Scientist: The target is a plasmid stabilization system protein from Cytophagales, and the site is mostly helical, with acidic side chains lying close to aromatic and aliphatic ones. How does an antibody cover such a surface, when burying a hydrophobic group tends to help but burying a charge without a partner is costly?

The target sequence is: MNLIWEPDAKEDVRLIYAQLYDHSPALADDWSDELEKKVTTLLNFPEMGRLVPELQIRFIREVFVRRFRLVYQYQDNVVRVLAIRPMGRPLGKI

The starting antibody Fv is: VH: EVQLVESGGGLVQPGGSLRLSCAASGFTLSKYPMNWVRQAPGKGLEWVGQISKKSVDSTTHYAESVKGRFTISRDDSKNSLYLQMNSLKTEDTAVYYCARLIRRAYSGKDYWGQGTTVTVSS VL: DIVMTQTPLSLSVTPGQPASISCKSSQSLLYLGRVNYLNWVLQKPGQSPQRLIYEASNRDSGVPDRFSGSGSGTDFTLKISRVEAEDVGVYYCMQLLSGPTFGQGTKLEIK

Structure prediction before any mutation:
Amino acid sequence: MNLIWEPDAKEDVRLIYAQLYDHSPALADDWSDELEKKVTTLLNFPEMGRLVPELQIRFIREVFVRRFRLVYQYQDNVVRVLAIRPMGRPLGKI
Amino acid sequence: EVQLVESGGGLVQPGGSLRLSCAASGFTLSKYPMNWVRQAPGKGLEWVGQISKKSVDSTTHYAESVKGRFTISRDDSKNSLYLQMNSLKTEDTAVYYCARLIRRAYSGKDYWGQGTTVTVSS
Amino acid sequence: DIVMTQTPLSLSVTPGQPASISCKSSQSLLYLGRVNYLNWVLQKPGQSPQRLIYEASNRDSGVPDRFSGSGSGTDFTLKISRVEAEDVGVYYCMQLLSGPTFGQGTKLEIK
């Protein structure tokens, strides 16, 4: 099972972490720990995420890390993280 | 066995620079937030700063007393943590520890190095 | 900055007697009503600090059961039910809600 982080997804992590850290360092670190645990679980169960309803693309799924959507593609034994987006807002460009 | 070993301490004049190193064994540094903590002679512990995990792009954070003068970095290929100290002041005189400090215990254990001594004196 | 205040700053205890150390924080360390971001750390003479208690009340691995932590929010206590010679050193409370800050330390001596 291969894991690939798209550059935009890495940037999403960096920006989210910085925003959380400005609010509460403990919140930021707890979120990052939960993100890593979720990704580890995802690599063992790559189809656990629901299909992203906005996209209607059958290989694109999401899981949740607290109030954030982790949007990924699962295809050909590769999990590719595409974006991390806040819940309750339009998904935007993937 | 987990081990953190600091080095690079010494005597330096005010306004000088010094680079501390911390070599880790027994775990991968980039998987954990890593901290520098110092202890002035006869005084208590003072947090200096942190470098975050690689997974959150290794962001750095500093105590106000050192911001702009100190820089934390990590070399993943050497599993080593660094503290670059510039514009040193006499109040920076301390034993410097590298430490893995975990906010929540489900994320792991804490580890401390043995410390390296920095003396800033004319 | 979250200020941590320890009392007393020094204790002299006869072996076998109890000891108690208080730590107060300038802000609540109880995040989301579930977790207190407070640890107790011991620095023995000539040694590096070591964690004793995490999340206010849980003993770290290998820490004797004569050590206990209690409290929540802003008021925390470390108790040693029967002080032994190897317990000498300086005890710090440390908050981990923000950038870590430490209490002033409590020096425990045998006498």
């Amino acid at each position: 099972m291969n894991l690939i982080w798209e550059p935009d997804a890495k940037e999403d992590v960096r920006l989210i972490y910085a925003q959380l850290y400005d609010h509460s360092p403990a919140l930021a670190d707890d979120w990052s720990d939960e993100l890593e645990k979720k990704v580890t679980t995802l690599l063992n169960f790559p189809e656990m995420g629901r299909l992203v309803p906005e996209l209607q693309i059958r290989f694109i799924r999401e899981v949740f890390v607290r109030r954030f959507r982790l949007v990924y593609q699962y295809q050909d034994n590769v999990v590719r993280v595409l974006a991390i987006r806040p819940m309750g807002r339009p998904l935007g460009k993937i | 066995e987990v081990q953190l070993v600091e080095s690079g301490g010494g005597l330096v004049q005010p306004g000088g620079s010094l680079r501390l190193s911390c070599a880790a064994s027994g775990f991968t540094l980039s998987k954990y937030p890593m901290n520098w903590v110092r202890q002035a002679p006869g005084k208590g512990l003072e947090w200096v700063g942190q470098i975050s995990k690689k997974s959150v792009d290794s962001t750095t954070h500093y105590a106000e007393s050192v911001k702009g003068r100190f820089t934390i970095s990590r070399d993943d290929s050497k599993n080593s943590l660094y503290l670059q100290m510039n514009s040193l002041k006499t109040e920076d005189t301390a034993v410097y520890y590298c430490a893995r400090l975990i906010r929540r215990a489900y994320s792991g254990k804490d580890y401390w190095g043995q410390g390296t001594t920095v003396t800033v004196s004319s | 900055d979250i200020v941590m205040t320890q009392t007393p700053l020094s204790l002299s205890v006869t072996p076998g007697q109890p000891a108690s150390i208080s730590c107060k924080s300038s802000q609540s360390l109880l995040y989301l009503g579930r977790v207190n971001y407070l640890n107790w750390v011991l620095q023995k003479p000539g040694q590096s600090p070591q964690r004793l208690i995490y999340e206010a009340s849980n003993r770290d691995s290998g820490v004797p059961d004569r050590f206990s932590g209690s409290g929540s929010g802003t008021d925390f206590t470390l108790k040693i039910s029967r002080v032994e010679a190897e317990d000498v050193g300086v005890y710090y409370c440390m908050q981990l809600l923000s950038g870590p800050t430490f209490g002033q330390g409590t020096k425990l001596e045998i006498k």

Colleague: We can compare variants one by one with the incumbent, the best design so far. Every structure and binding outcome here comes from prediction, and nothing is measured. H: and L: mark the antibody's heavy and light chains, target residues have no prefix, and numbering runs sequentially along each chain.

Scientist: Take H:K53L in CDR-H2 together with L:G99L in CDR-L3. What do the original residues do, and how does the variant fare?

Colleague: H:Lys53 forms salt bridges with Asp33 and Glu36 and hydrogen bonds to Ser32, while L:Gly99 only grazes Pro25. The pair is computed to be strongly unfavorable, and no reliable bound arrangement emerges. Leucine cannot replace an ammonium group between two carboxylates, which is a plausible cause, although adding a side chain at the glycine could also disturb its loop.

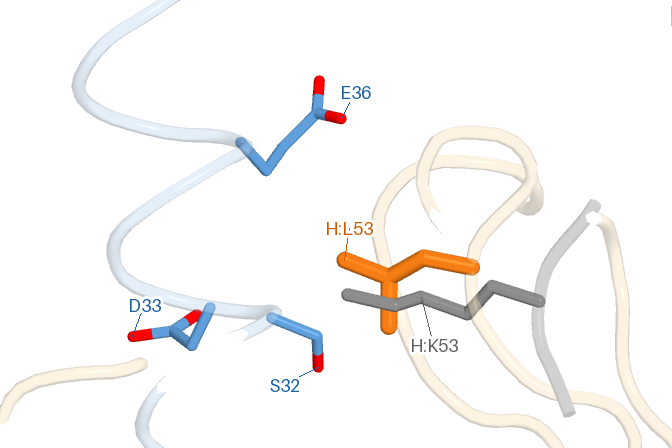
H:K53L is shown with the old side chain in gray, the new one in orange, and the target's Ser32, Asp33 and Glu36 in blue. Throughout, dashed lines are the polar contacts of just the one model drawn; some don't hold up in repeat predictions, and the text doesn't count them.

Scientist: What about H:S55G alone, also in CDR-H2?

Colleague: H:Ser55 rests against Glu36 and hydrogen bonds to it. Removing its side chain is computed to be unfavorable. The complex is too uncertain for new contacts to be read, but glycine presumably gives up that bond and makes the loop more flexible.

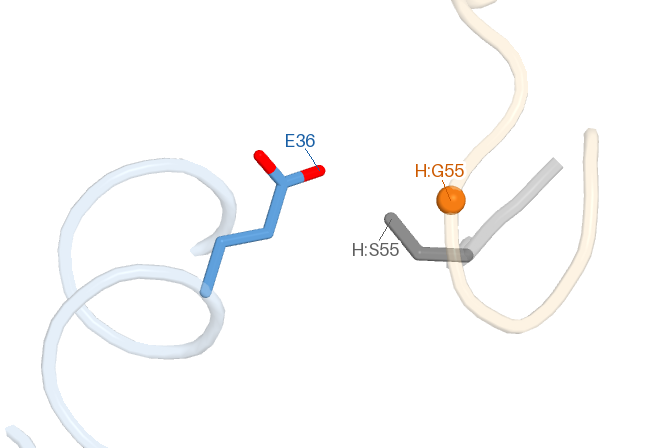
H:S55G is shown beside the target's Glu36.

Scientist: Suppose H:R103N in CDR-H3 is combined with L:Y31R in CDR-L1.

Colleague: H:Arg103 lies along Pro25, Ala26 and Asp29 and pairs its charge with Asp29. L:Tyr31 leans on Leu27. This variant is computed to be highly unfavorable, with no dependable placement on the target. Asparagine lacks arginine's reach and charge, and arginine is probably a poor substitute for a ring against leucine. Either swap could be responsible.

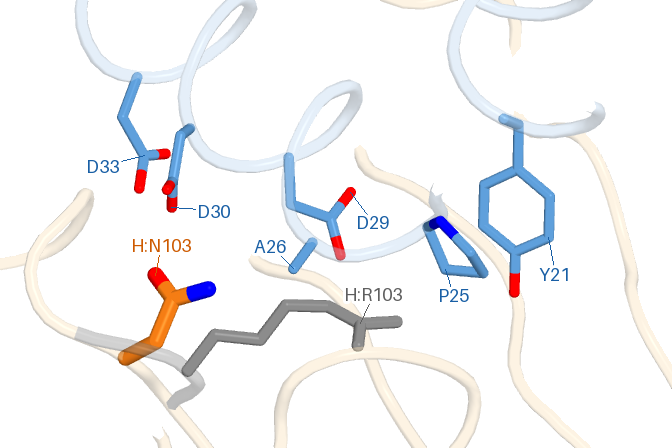
H:R103N is overlaid on the incumbent's pose, near the target's Pro25, Ala26 and Asp29.

Scientist: And H:R103Y, this time with L:S98V in CDR-L3?

Colleague: The arginine has those same contacts, and L:Ser98 also touches Pro25. The result is computed to be very unfavorable, and the binding geometry is unresolved. Both replacements for H:Arg103 remove the positive charge facing Asp29, which suggests that the salt bridge matters. Each comes with a light-chain swap, however, so neither isolates it.

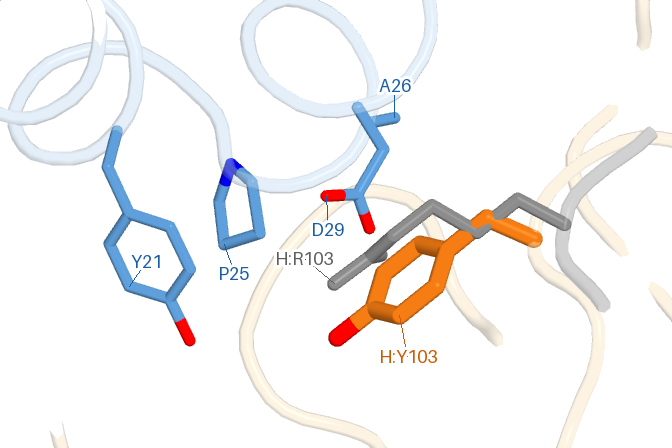
H:R103Y appears with the target's Tyr21, Pro25, Ala26 and Asp29.

Scientist: What happens with two phenylalanines in CDR-H3, H:R104F and H:Y106F?

Colleague: H:Arg104 only brushes Asp30, and H:Tyr106 has marginal contact with Asp30, Glu34 and Lys37. Together the swaps are computed to be strongly unfavorable, leaving no trustworthy model of the complex. Such light contacts do not explain so large a loss. One possibility is that this charged patch needs polar neighbors, and another is that the loop changes shape.

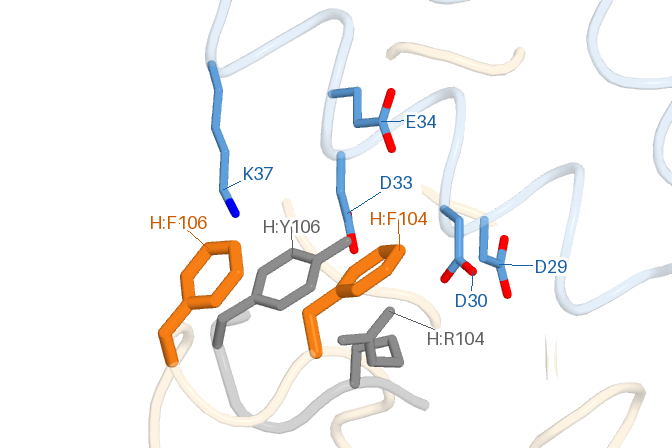
H:R104F and H:Y106F are superimposed on the incumbent's pose, by the target's Asp30, Glu34 and Lys37.

Scientist: How about H:Y106M with L:L97D in CDR-L3?

Colleague: The tyrosine skirts that charged patch, and L:Leu97 makes a backbone-to-backbone hydrogen bond with Ala26. By a wide margin, this is computed to be unfavorable, and its contacts cannot be assigned with confidence. Aspartate could in principle keep a backbone bond, but it brings negative charge toward an acidic region. Both variants at H:Tyr106 also remove its hydroxyl, so the cause stays open. The starting design is still the incumbent.

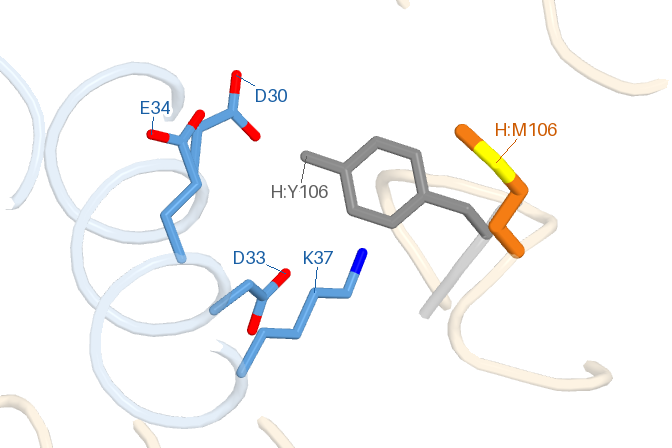
H:Y106M is laid onto the incumbent's pose, alongside the target's Asp30, Asp33, Glu34 and Lys37.

Scientist: Back in CDR-H2, what does H:S55I do?

Colleague: It replaces the serine that touches and hydrogen bonds to Glu36. The swap is computed to be strongly favorable, and this variant becomes the incumbent. H:Ile55 stays against Glu36 and also reaches Trp5 and Leu35. Covering that hydrophobic patch probably outweighs the lost hydrogen bond, whereas glycine offers nothing in exchange.

The surroundings adjust too. H:Val56 meets Ser32, L:Tyr31 meets Ala26, and H:Arg104 gains a salt bridge to Asp30. Meanwhile H:Lys53 loses its bond to the Ser32 backbone and its packing against Glu36, and H:Arg103 sits less closely against Asp29.

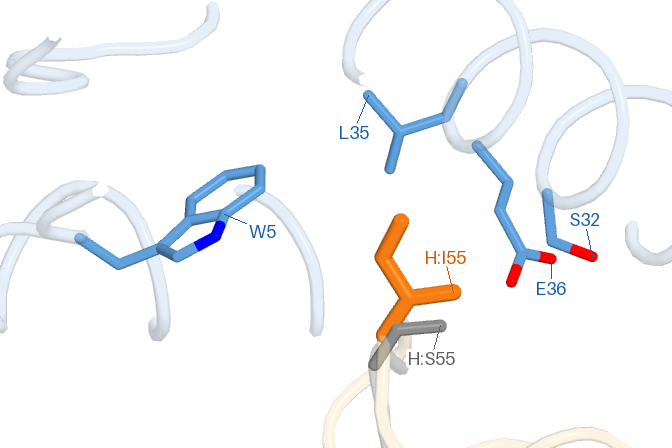
H:S55I is shown among the target's Trp5, Ser32, Leu35 and Glu36.

Scientist: On that background, consider H:Q50Y in CDR-H2 with L:S98L.

Colleague: H:Gln50 has only a glancing contact with Tyr21, and L:Ser98 rests on Pro25. The combination is computed to be unfavorable. H:Tyr50 hydrogen bonds to Tyr17 and Asp29 and presses against Tyr21, while L:Leu98 keeps the Pro25 contact. But among other shifts, two salt bridges disappear, H:Lys53 to Glu36 and H:Arg104 to Asp30. The added contacts may come at the expense of more valuable ones, though neither swap can be singled out.

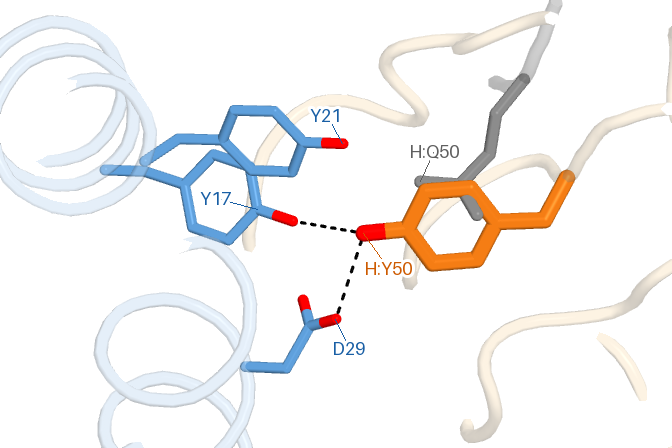
H:Q50Y is drawn with the target's Tyr17, Tyr21 and Asp29.

Scientist: What is the effect of L:Y37L in CDR-L1?

Colleague: In the incumbent, L:Tyr37 sits against Ala26. Leucine there is computed to be favorable and is carried forward with H:Ile55. It hardly reaches Ala26 itself, but L:Tyr31 gains a hydrogen bond to that residue's backbone. H:Lys53 also recovers its bond to the Ser32 backbone, and H:Arg103 settles against Asp29 again. The smaller side chain likely lets the other residues seat better.

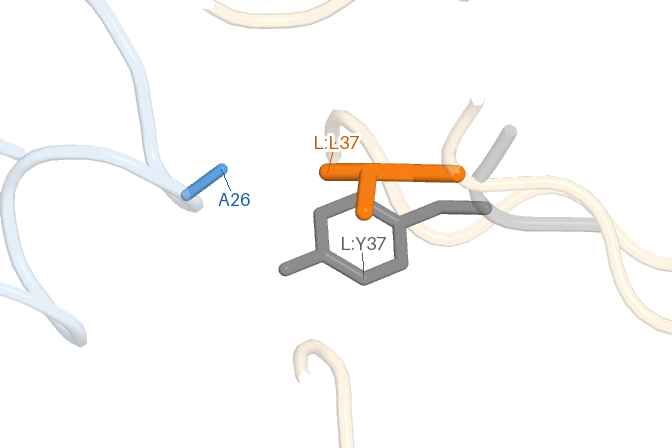
L:Y37L is shown next to the target's Ala26.

Scientist: Staying in that loop, how do L:Y31L and L:L37F compare?

Colleague: L:Tyr31 now contacts Ala26, Leu27 and Asp30, hydrogen bonding to the backbones of the first two and to Asp30. L:Leu37 just grazes Ala26. This pair is computed to be unfavorable. L:Leu31 retains only the Leu27 contact, and L:Phe37 lies against Ala26. The lost hydrogen bonds are a likely cost, and restoring a ring at L:37 may also undo the benefit of leucine.

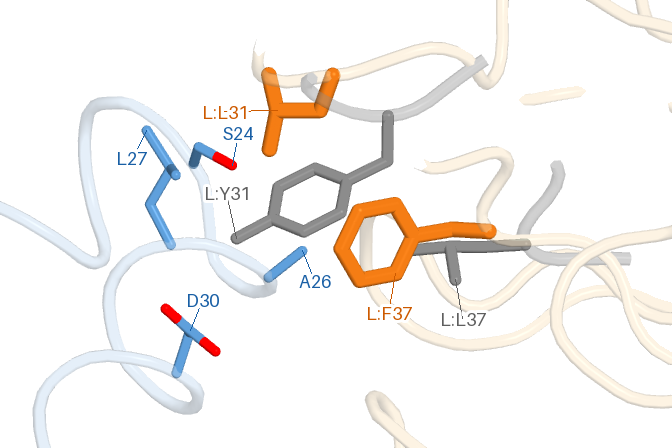
L:Y31L and L:L37F appear with the target's Ser24, Ala26, Leu27 and Asp30.

Scientist: And H:Q50I by itself?

Colleague: The glutamine is at the fringe of Tyr21 and Asp29. Isoleucine is computed to be roughly neutral, so the incumbent stays. It makes only faint contact with Tyr21, and apparently neither side chain contributes much.

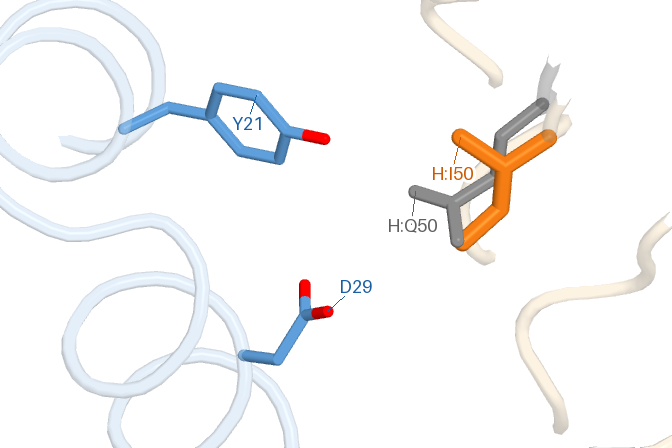
H:Q50I is shown near the target's Tyr21 and Asp29.

Scientist: What about H:I55L together with L:R34K in CDR-L1?

Colleague: H:Ile55 covers Trp5, Leu35 and Glu36, while L:Arg34 has no persistent contact with the target. Essentially no change is computed, and the swaps are not kept. Leucine touches the same three residues, and lysine likewise finds no steady partner. That fits a need for aliphatic bulk at H:55, with some freedom in how it branches.

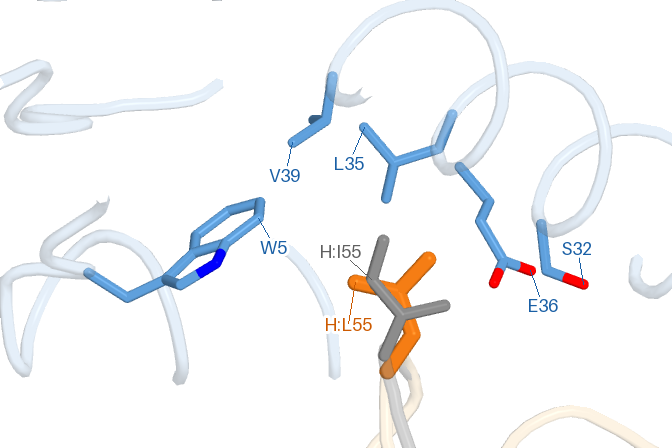
H:I55L is drawn among the target's Trp5, Ser32, Leu35, Glu36 and Val39.

Scientist: How does a variant with H:D57M in CDR-H2 and L:L96F in CDR-L3 fare?

Colleague: H:Asp57 lies against Arg14 without forming a salt bridge, and L:Leu96 lightly touches Ala26. The variant is computed to be favorable, so both swaps enter the incumbent. H:Met57 extends across Lys10, Val13 and Arg14, and H:Val56 gains contact with Trp31. L:Phe96 has no lasting target contact, and the bonds from H:Lys53 to the Ser32 backbone and from L:Leu97 to Ala26 are lost. Methionine's wider contact might explain the gain, but phenylalanine could be acting within the antibody.

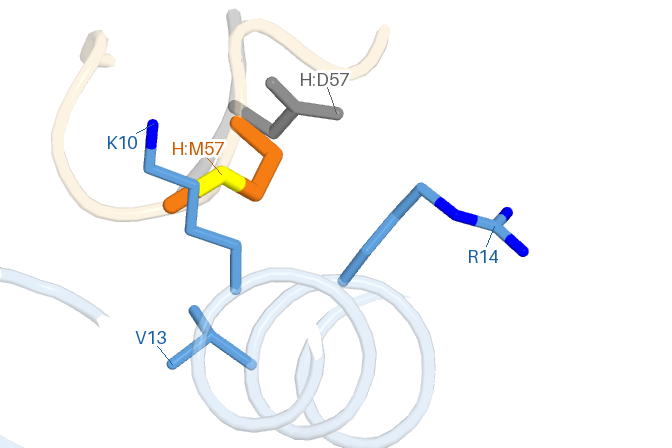
H:D57M is shown with the target's Lys10, Val13 and Arg14.

Scientist: What follows from H:M57G?

Colleague: It removes the side chain spanning Lys10, Val13 and Arg14. The swap is computed to be about neutral, and methionine stays. Glycine scarcely reaches Arg14, and H:Val56 loses Trp31, so those extra contacts seem to be worth little. The preceding gain may instead come from removing an aspartate that is costly to bury, from L:Phe96, or from both.

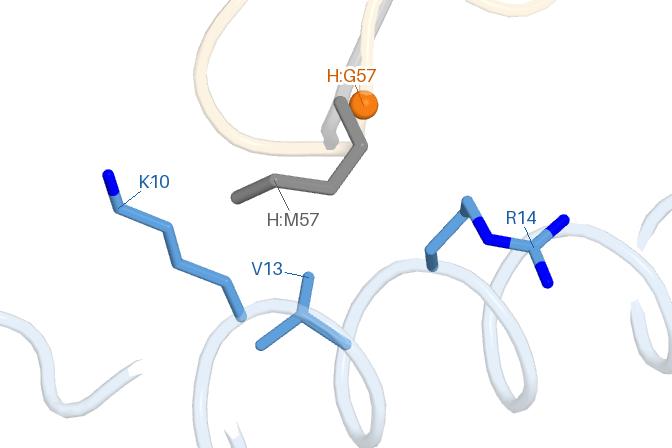
H:M57G appears beside the target's Lys10, Val13 and Arg14.

Scientist: And H:S52W, in the same loop?

Colleague: H:Ser52 sits against Tyr17. Tryptophan in its place is computed to be highly unfavorable. It keeps the Tyr17 contact and adds Asp29, while H:Val56 loses Trp31. That loss is tolerated in H:M57G, so the contacts alone do not account for the drop. The large ring may crowd the interface or screen Asp29 from water.

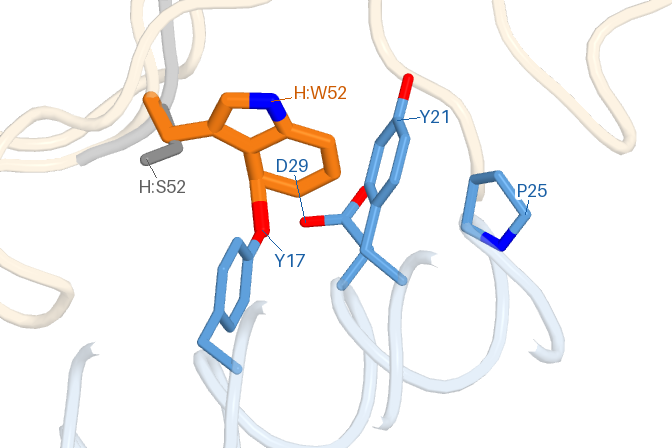
H:S52W is shown with the target's Tyr17, Tyr21, Pro25 and Asp29.

Scientist: Which design ranks best overall?

Colleague: The one carrying H:S55I, H:D57M, L:Y37L and L:L96F. It is computed to be far more favorable than the start, and its interface is predicted with confidence.

Its sequence is: VH: EVQLVESGGGLVQPGGSLRLSCAASGFTLSKYPMNWVRQAPGKGLEWVGQISKKIVMSTTHYAESVKGRFTISRDDSKNSLYLQMNSLKTEDTAVYYCARLIRRAYSGKDYWGQGTTVTVSS VL: DIVMTQTPLSLSVTPGQPASISCKSSQSLLYLGRVNLLNWVLQKPGQSPQRLIYEASNRDSGVPDRFSGSGSGTDFTLKISRVEAEDVGVYYCMQFLSGPTFGQGTKLEIK

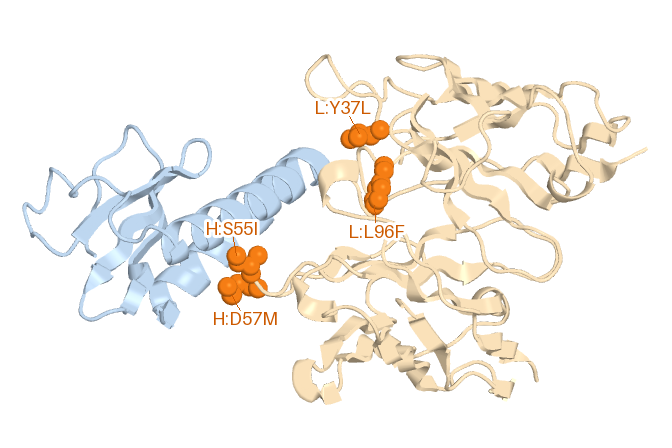
The whole final complex is shown with the target in pale blue, the antibody in pale orange, and the side chains that differ from the start as orange spheres.

Scientist: So what does this target want from a binder?

Colleague: The predictions favor positive charges and hydrogen-bond donors along the acidic helix. H:Lys53 pairs with Asp33 and Glu36, H:Arg103 with Asp29, and H:Arg104 with Asp30. H:Tyr106 bonds to Asp30 and H:Ser107 to Asp33, while L:Tyr31 engages Asp30 and the backbone of Ala26 and Leu27. The evidence comes from contacts and paired swaps, so it supports this network more firmly than any single member.

Beside it, they favor an aliphatic side chain, isoleucine or leucine, at H:55 against Trp5 and Leu35. H:Val56 covers Val13 and Tyr17, with H:Thr59 also on Tyr17 and the framework residue H:His61 on Tyr21. H:52 does better with a small serine than with tryptophan, and L:37 with leucine than with tyrosine. H:57 accepts methionine or glycine, and H:50 glutamine or isoleucine.

They argue against stripping polar groups from residues that face the carboxylates, leaving H:55 small, or adding large rings at H:52, L:37 and possibly H:50, even where those rings touch more of the target.